# Fitting a nanobody to an AraC-type DNA-binding protein

How can a binder grip a surface that mixes greasy side chains with charged and polar ones? Covering the greasy groups releases water, but covering a polar group carries a cost unless the binder supplies a suitable partner. This site, formed by helices and a short stretch of loop on an AraC-type DNA-binding protein from Chitinophaga sp. CF418, poses that problem to a nanobody.

Target sequence: MELIEITSGTMVGFQSGFVHPDLKILRKLNHLVEIHFKENKAEAFYSEQLGISIKVLNKFLRTYKNTTLHKYIQNRVHAEAISLLIGTIVPIKLIAYELGYSDPAYFNRKFLKREQCTPRNFRGKNSLLK

Starting nanobody: DVQLQESGGGLVQAGGSLRLSCAASGSLSSMYVVGWWRQAPGKEREFVARIFQNGDIGLADSVKGRFTISIDSAENTLALQMNRLKPEDTAVYYCFALRGNQYWGQGTQVTVSS

Residues are numbered sequentially along each chain, without an antibody numbering scheme, and every replacement is in the nanobody. All structures and binding changes here are computed, and none is confirmed by experiment.

At the start, the binder's CDR1 (Y32, V33) lies against target residues that include I82, I86 and F122. CDR2 reaches from the target's A79 and E80 to its L128, while CDR3 meets its K125 and N126. The starting design is the first running best.

## 1. Y32W, Q53I and D56N

Q: Do Y32W, Q53I and D56N compromise recognition of the target?

A: No, predicted recognition improves greatly. In CDR1, W32 gives up the tyrosine's contact with target H78 and hydrogen bond to E115, keeps I82 and F122, and adds I86 and N126. In CDR2, I53 extends the glutamine's contact with target A79 to I82, while position 56 has no lasting contact before or after.

The binder also repositions. Its N54 gains contact and a backbone hydrogen bond with target S83, and its F96 reaches L128, while W37 and R50 leave L128 and L98 loosens from N126. Better burial of the greasy patch plausibly helps, though no single replacement can take the credit. All three are carried forward.

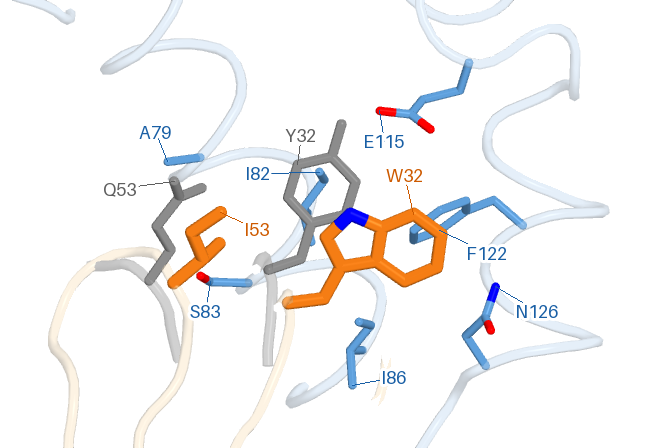
Y32W and Q53I near target A79, I82, I86 and F122, with old side chains gray, new ones orange and target residues blue. Dashes in these pictures mark polar contacts in a single prediction; some don't hold up in repeat predictions, and the text doesn't count them.

## 2. W32Y, I53Q and G58S

Q: Will the target be bound less tightly after W32Y, I53Q and G58S?

A: Yes, far less tightly, the prediction says. The mutant has no reliable docked position. It restores the original, more polar residues where W32 and I53 flank target I82, and changes G58, a CDR2 residue without a lasting contact. This supports the value of the hydrophobic pair, although G58S may contribute. The running best stands.

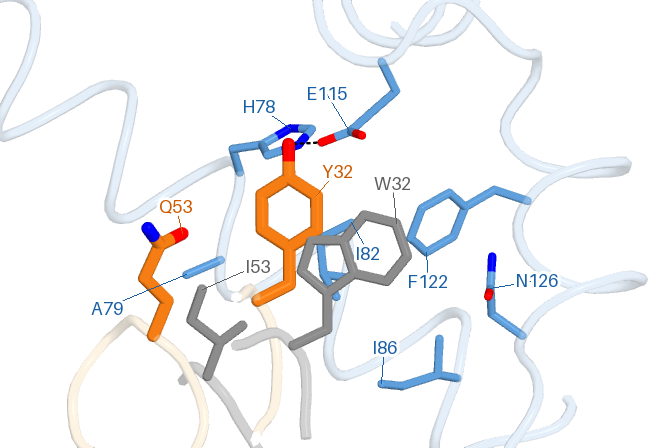
W32Y and I53Q beside target A79, I82, E115 and F122.

## 3. L98K

Q: In which direction does L98K push binding?

A: Upward, by prediction. L98 in CDR3 only grazes target I86, N126 and L128, whereas K98 settles against N126. A flexible chain with a polar tip probably suits that amide better than leucine does. The binder moves, parting its W32 from target I86 and its F96 from L128, yet this mutant becomes the running best.

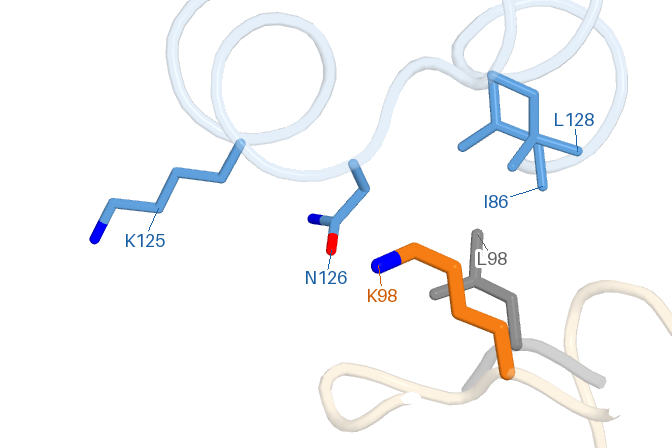
L98K with target I86, K125, N126 and L128.

## 4. G100I

Q: Would you judge that G100I makes this a better or a worse binder?

A: A worse binder, as modelled. G100 in CDR3 brushes target N126, but I100 finds no lasting partner and the binder changes position. The loop may need glycine's backbone freedom, and the added hydrophobic bulk seems to buy nothing. G100 stays.

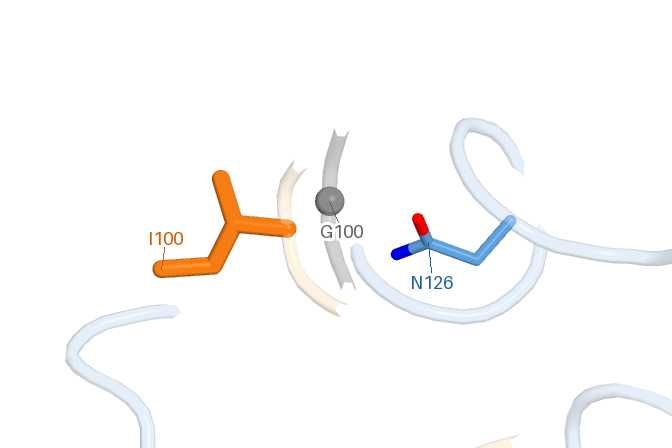
G100I near target N126.

## 5. G58D

Q: In terms of binding, is the G58D mutant an improvement or a regression over the running best?

A: A predicted improvement. Neither glycine nor aspartate at this CDR2 position holds on to the target, so direct contacts do not explain the gain. The binder settles differently and its R50 regains target L128, which suggests an indirect effect. G58D joins the running best.

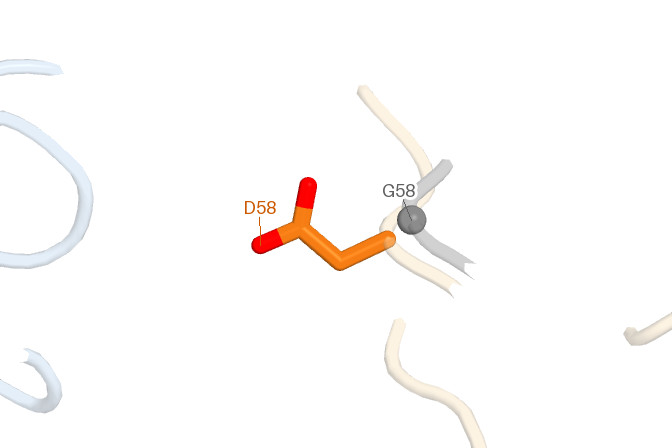
G58D, with no target residue close enough to be drawn.

## 6. V33I, I53D and N54D

Q: Does the binder bind the target better with V33I, I53D and N54D?

A: No, it is predicted to bind far worse. No convincing complex emerges. In the running best, V33 touches target I86 and L128, I53 covers A79 and I82, and N54 hydrogen-bonds to E80 and S83. The new aspartates would bring negative charge to a greasy patch and to a glutamate, both plausible liabilities, but their effects cannot be separated from that of V33I. None is kept.

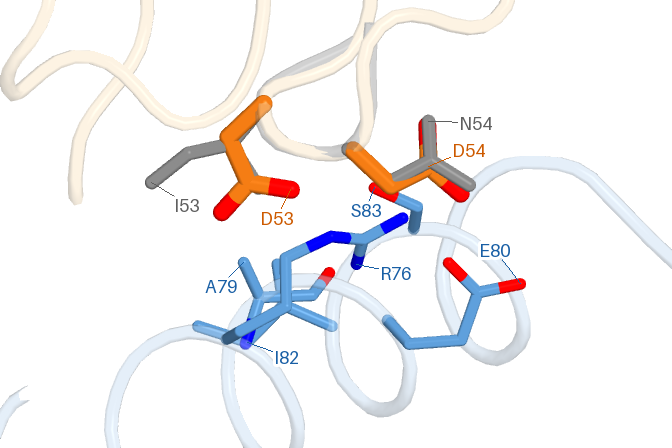
N54D and I53D laid onto the earlier design's pose, near target A79, E80, I82 and S83.

## 7. N54D

Q: Does N54D alone compromise recognition of the target?

A: Yes, predicted recognition is severely compromised. The binder's N54 nestles against target E80 and S83 and hydrogen-bonds to both, while the mutant cannot be placed with confidence. Aspartate has nearly the same shape, but trades the amide's hydrogen-bond donor for a negative charge. Repulsion from E80 and the missing donor are the likely causes. N54 stays.

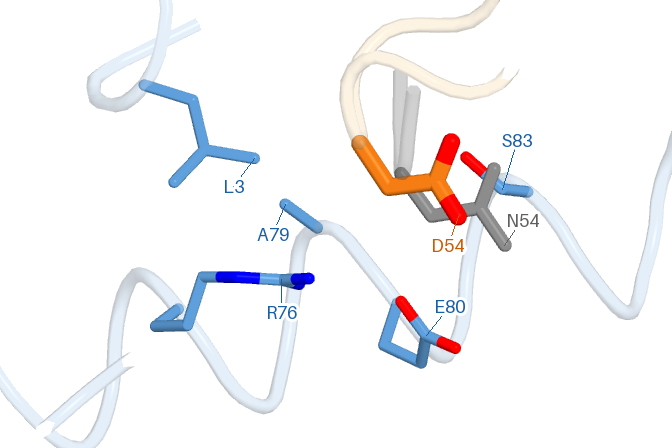
N54D with target R76, A79, E80 and S83.

## 8. W32D, R50Y and K98R

Q: Will the target be bound less tightly after W32D, R50Y and K98R?

A: Yes, it is expected to be bound far less tightly. The running best has W32 on target I82, F122 and N126, R50 on L128, and K98 now hydrogen-bonded to N126. The mutant has no dependable binding position. Swapping a broad ring for a small acid is an obvious suspect, but all three loops change together, so the blame is uncertain. The mutant is set aside.

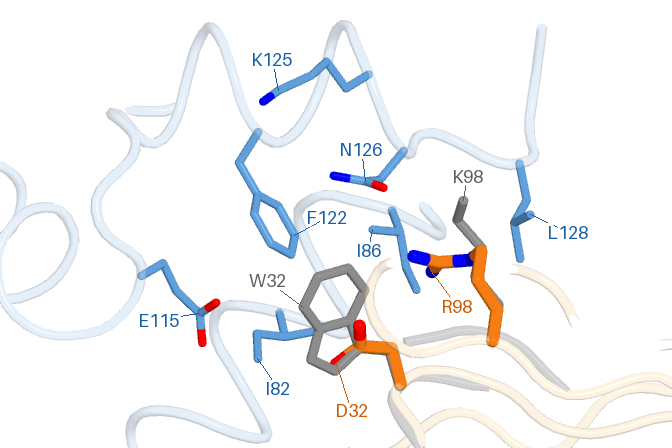
K98R and W32D laid onto the earlier design's pose, near target I82, E115, F122 and N126.

## 9. F52S, I53L and N54D

Q: In which direction do F52S, I53L and N54D push binding?

A: Steeply downward, in the prediction. The binder's F52 spans target S83, I86, G87 and L128, a surface serine is too small to cover, and leucine would reshape the contact with A79 and I82. No trustworthy complex results. Since N54D does such damage alone, this says little about its companions. The running best is unchanged.

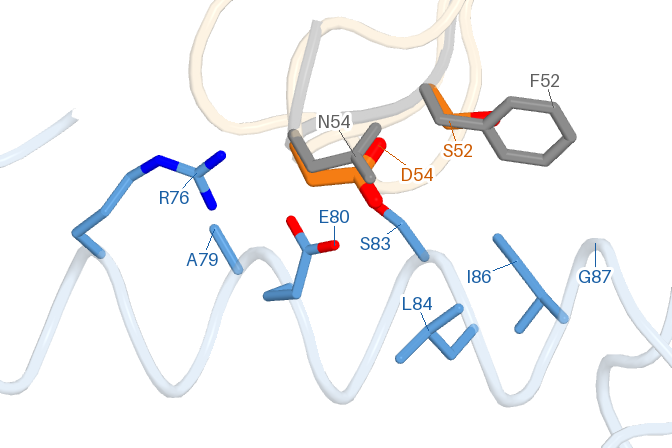
N54D and F52S laid onto the earlier design's pose, near target E80, S83, I86 and G87.

## 10. R50K, I53Y and N54D

Q: Could you assess whether R50K, I53Y and N54D make a better or a worse binder?

A: A far worse binder, as computed. Lysine would shorten the side chain that meets target L128, and tyrosine would put a large ring over A79 and I82, but the mutant's placement is too uncertain to read. N54D beside target E80 could again account for the whole loss. Nothing is carried forward.

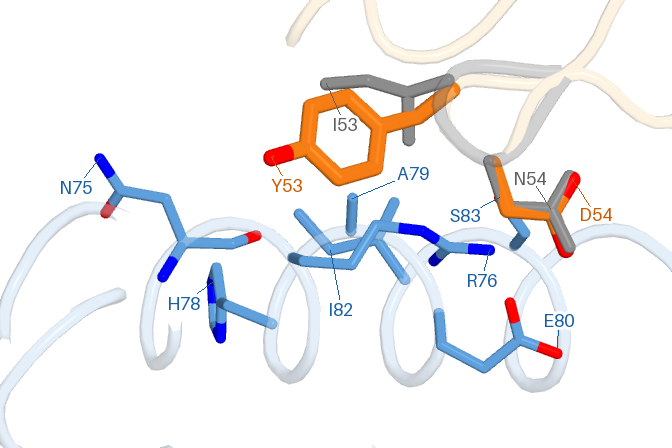
N54D and I53Y laid onto the earlier design's pose, near target A79, E80, I82 and S83.

## 11. I53P

Q: For binding, is the I53P mutant an improvement or a regression over the running best?

A: A large predicted regression. P53 still touches target A79 and I82 and even adds S83, but the binder moves and its V33 loses target I86. Proline restricts the backbone and lacks an amide hydrogen, so it may distort CDR2. Touching more residues need not mean fitting better. I53 stays.

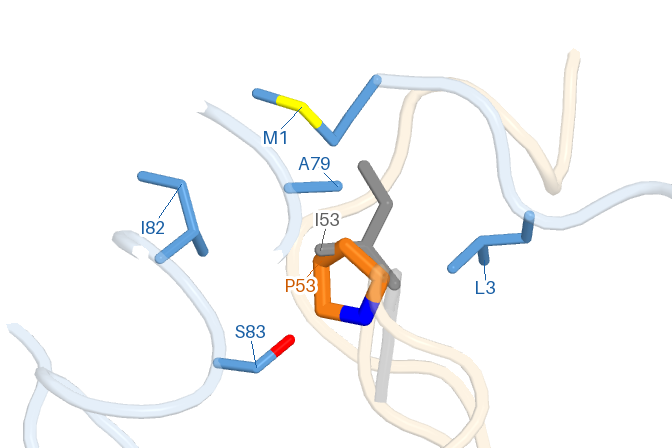
I53P with target A79, I82 and S83.

## 12. R50I, F52E and I53V

Q: Does the binder bind the target better with R50I, F52E and I53V?

A: No, modelled binding is much worse. These CDR2 positions normally cover target residues from A79 and I82 across to I86 and L128, and the mutant finds no convincing seat. Glutamate in place of F52 would press a charge against a largely nonpolar surface, a plausible cause, though the shorter side chains at 50 and 53 may also matter. All three are dropped.

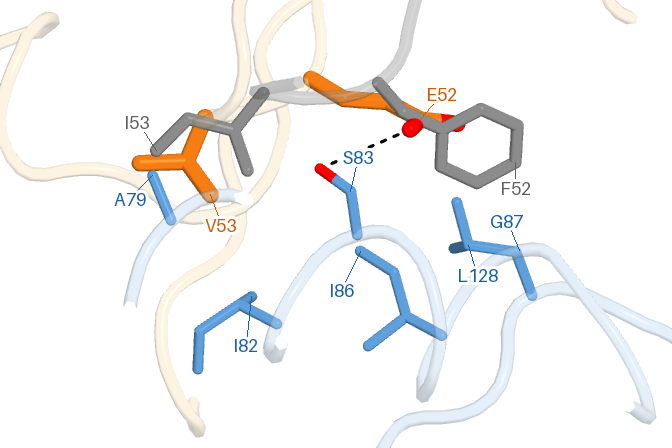
I53V and F52E near target A79, I82, I86 and L128.

## 13. W32N

Q: Does W32N compromise recognition of the target?

A: Yes, predicted recognition suffers badly. The binder's W32 rests on target I82, F122 and N126, and with asparagine there the complex is no longer well defined. A small amide presumably cannot replace the indole's broad hydrophobic face. This single replacement shows that position 32 matters in its own right, and W32 stays.

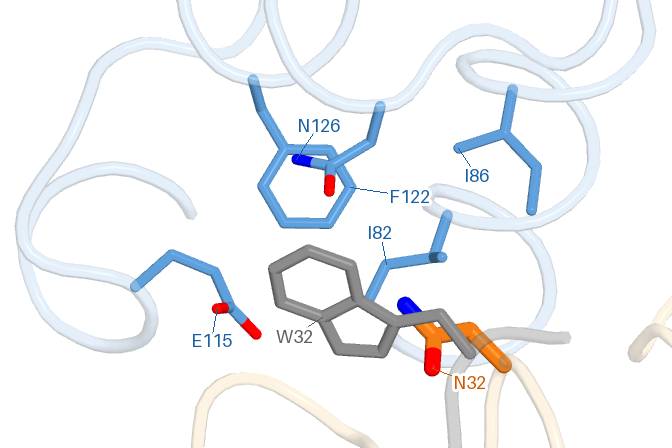
W32N with target I82, I86, F122 and N126.

## 14. R50Y, I53V and N54E

Q: Will the target be bound less tightly after R50Y, I53V and N54E?

A: Yes, predicted binding is far weaker. The replacements alter the partners of target L128, of A79 and I82, and of E80 and S83, leaving no credible docking. Like aspartate, glutamate at 54 would face E80 with a like charge and no donor. That fits the N54D result, although N54E is not isolated here. The running best holds.

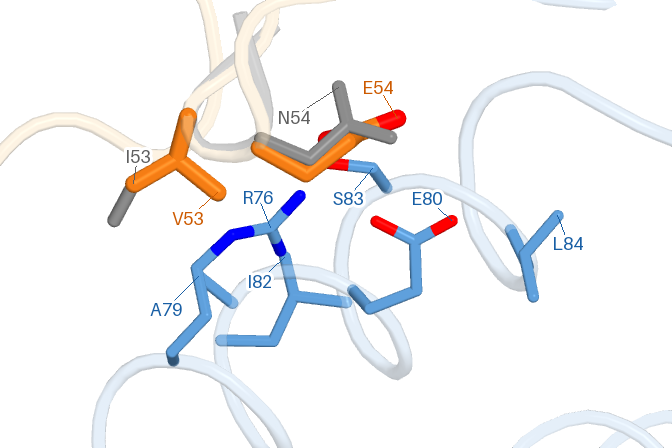
N54E and I53V laid onto the earlier design's pose, near target A79, E80, I82 and S83.

## 15. F52Y

Q: In which direction does F52Y push binding?

A: Nowhere much; predicted binding stays about where it is. Y52 keeps the phenylalanine's contacts with target I86 and G87 but loses S83 and L128. The ring apparently still covers enough of the helix, and the hydroxyl brings no evident benefit. The running best retains F52.

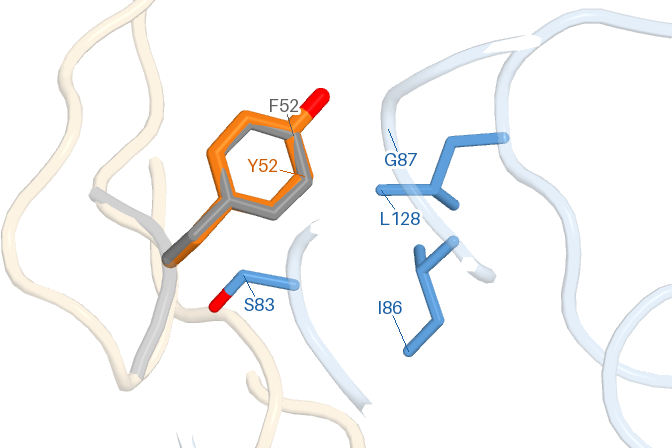
F52Y with target S83, I86, G87 and L128.

## 16. F52M

Q: Would you say that F52M makes this a better or a worse binder?

A: Neither; it is predicted to stay comparable. M52 touches target S83, I86 and L128 but not G87, and the binder adjusts so that its V33 leaves I86. Together with F52Y, this suggests that position 52 needs a sizeable, mostly nonpolar side chain, which need not be aromatic. With no gain, F52 stays.

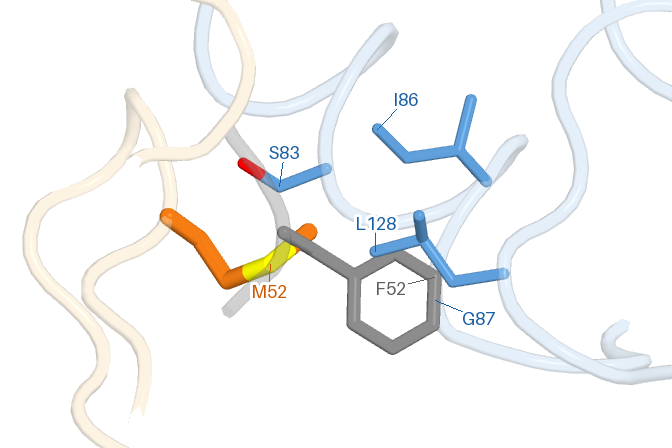
F52M with target S83, I86, G87 and L128.

## 17. V33Y

Q: In binding terms, is the V33Y mutant an improvement or a regression over the running best?

A: A major regression, by prediction. The compact V33 of CDR1 sits against target I86 and L128, while the tyrosine mutant has no reliable bound arrangement. The ring probably does not fit in that space. V33 is retained.

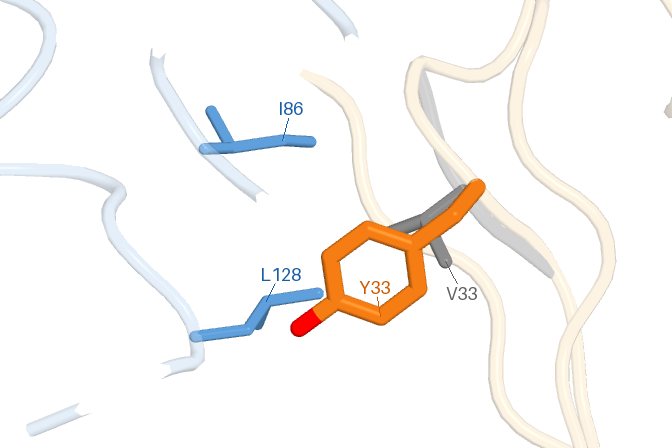
V33Y laid onto the earlier design's pose, near target I86 and L128.

## 18. K98R

Q: Does the binder bind the target better with K98R?

A: No, it is expected to bind far worse. R98 still lies against target N126, but the lysine's hydrogen bond to that residue gives way to one with the backbone of K125. The charge is unchanged, so size and bonding geometry probably matter, although the contacts hardly explain so large a loss. K98 stays.

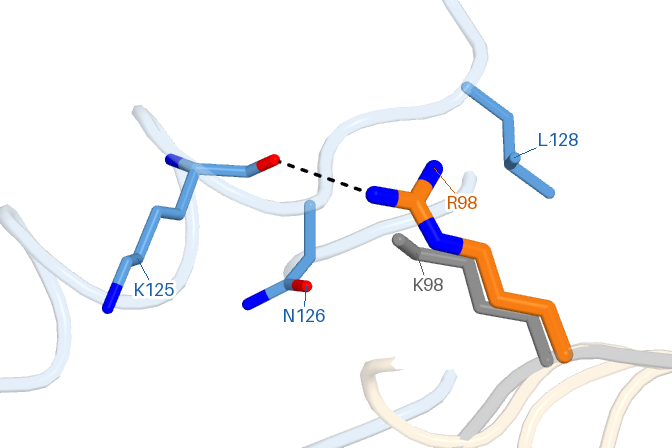
K98R with target K125, N126 and L128.

## What this target wants from a binder

The best design overall is mutant 5, carrying Y32W, Q53I, D56N, G58D and L98K. It has a confidently modelled interface and is predicted to bind far better than the start.

Final nanobody: DVQLQESGGGLVQAGGSLRLSCAASGSLSSMWVVGWWRQAPGKEREFVARIFINGNIDLADSVKGRFTISIDSAENTLALQMNRLKPEDTAVYYCFAKRGNQYWGQGTQVTVSS

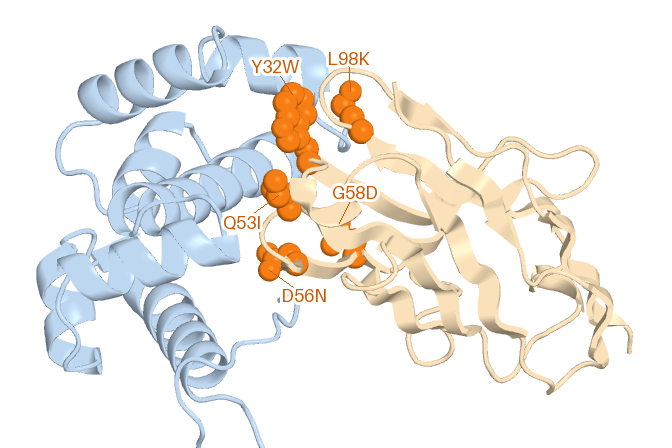
The whole final complex, with the target pale blue, the binder pale orange and the side chains that differ from the start as orange spheres.

The predictions favor a hydrophobic center: the binder's broad W32 against target I82 and F122, compact V33 against I86 and L128, and I53 over A79 and I82. Position 52 accepts phenylalanine, tyrosine or methionine near I86. The binder's R50 also touches L128, but is never varied alone.

At the edges, they favor specific polar partners: a neutral amide at 54 for target E80 and S83, and lysine at 98 for N126. Aspartate at 58 helps, apparently indirectly.

They argue against an acid at 54, a small polar residue at 32, a bulky ring at 33, proline at 53, arginine at 98 and isoleucine in place of G100.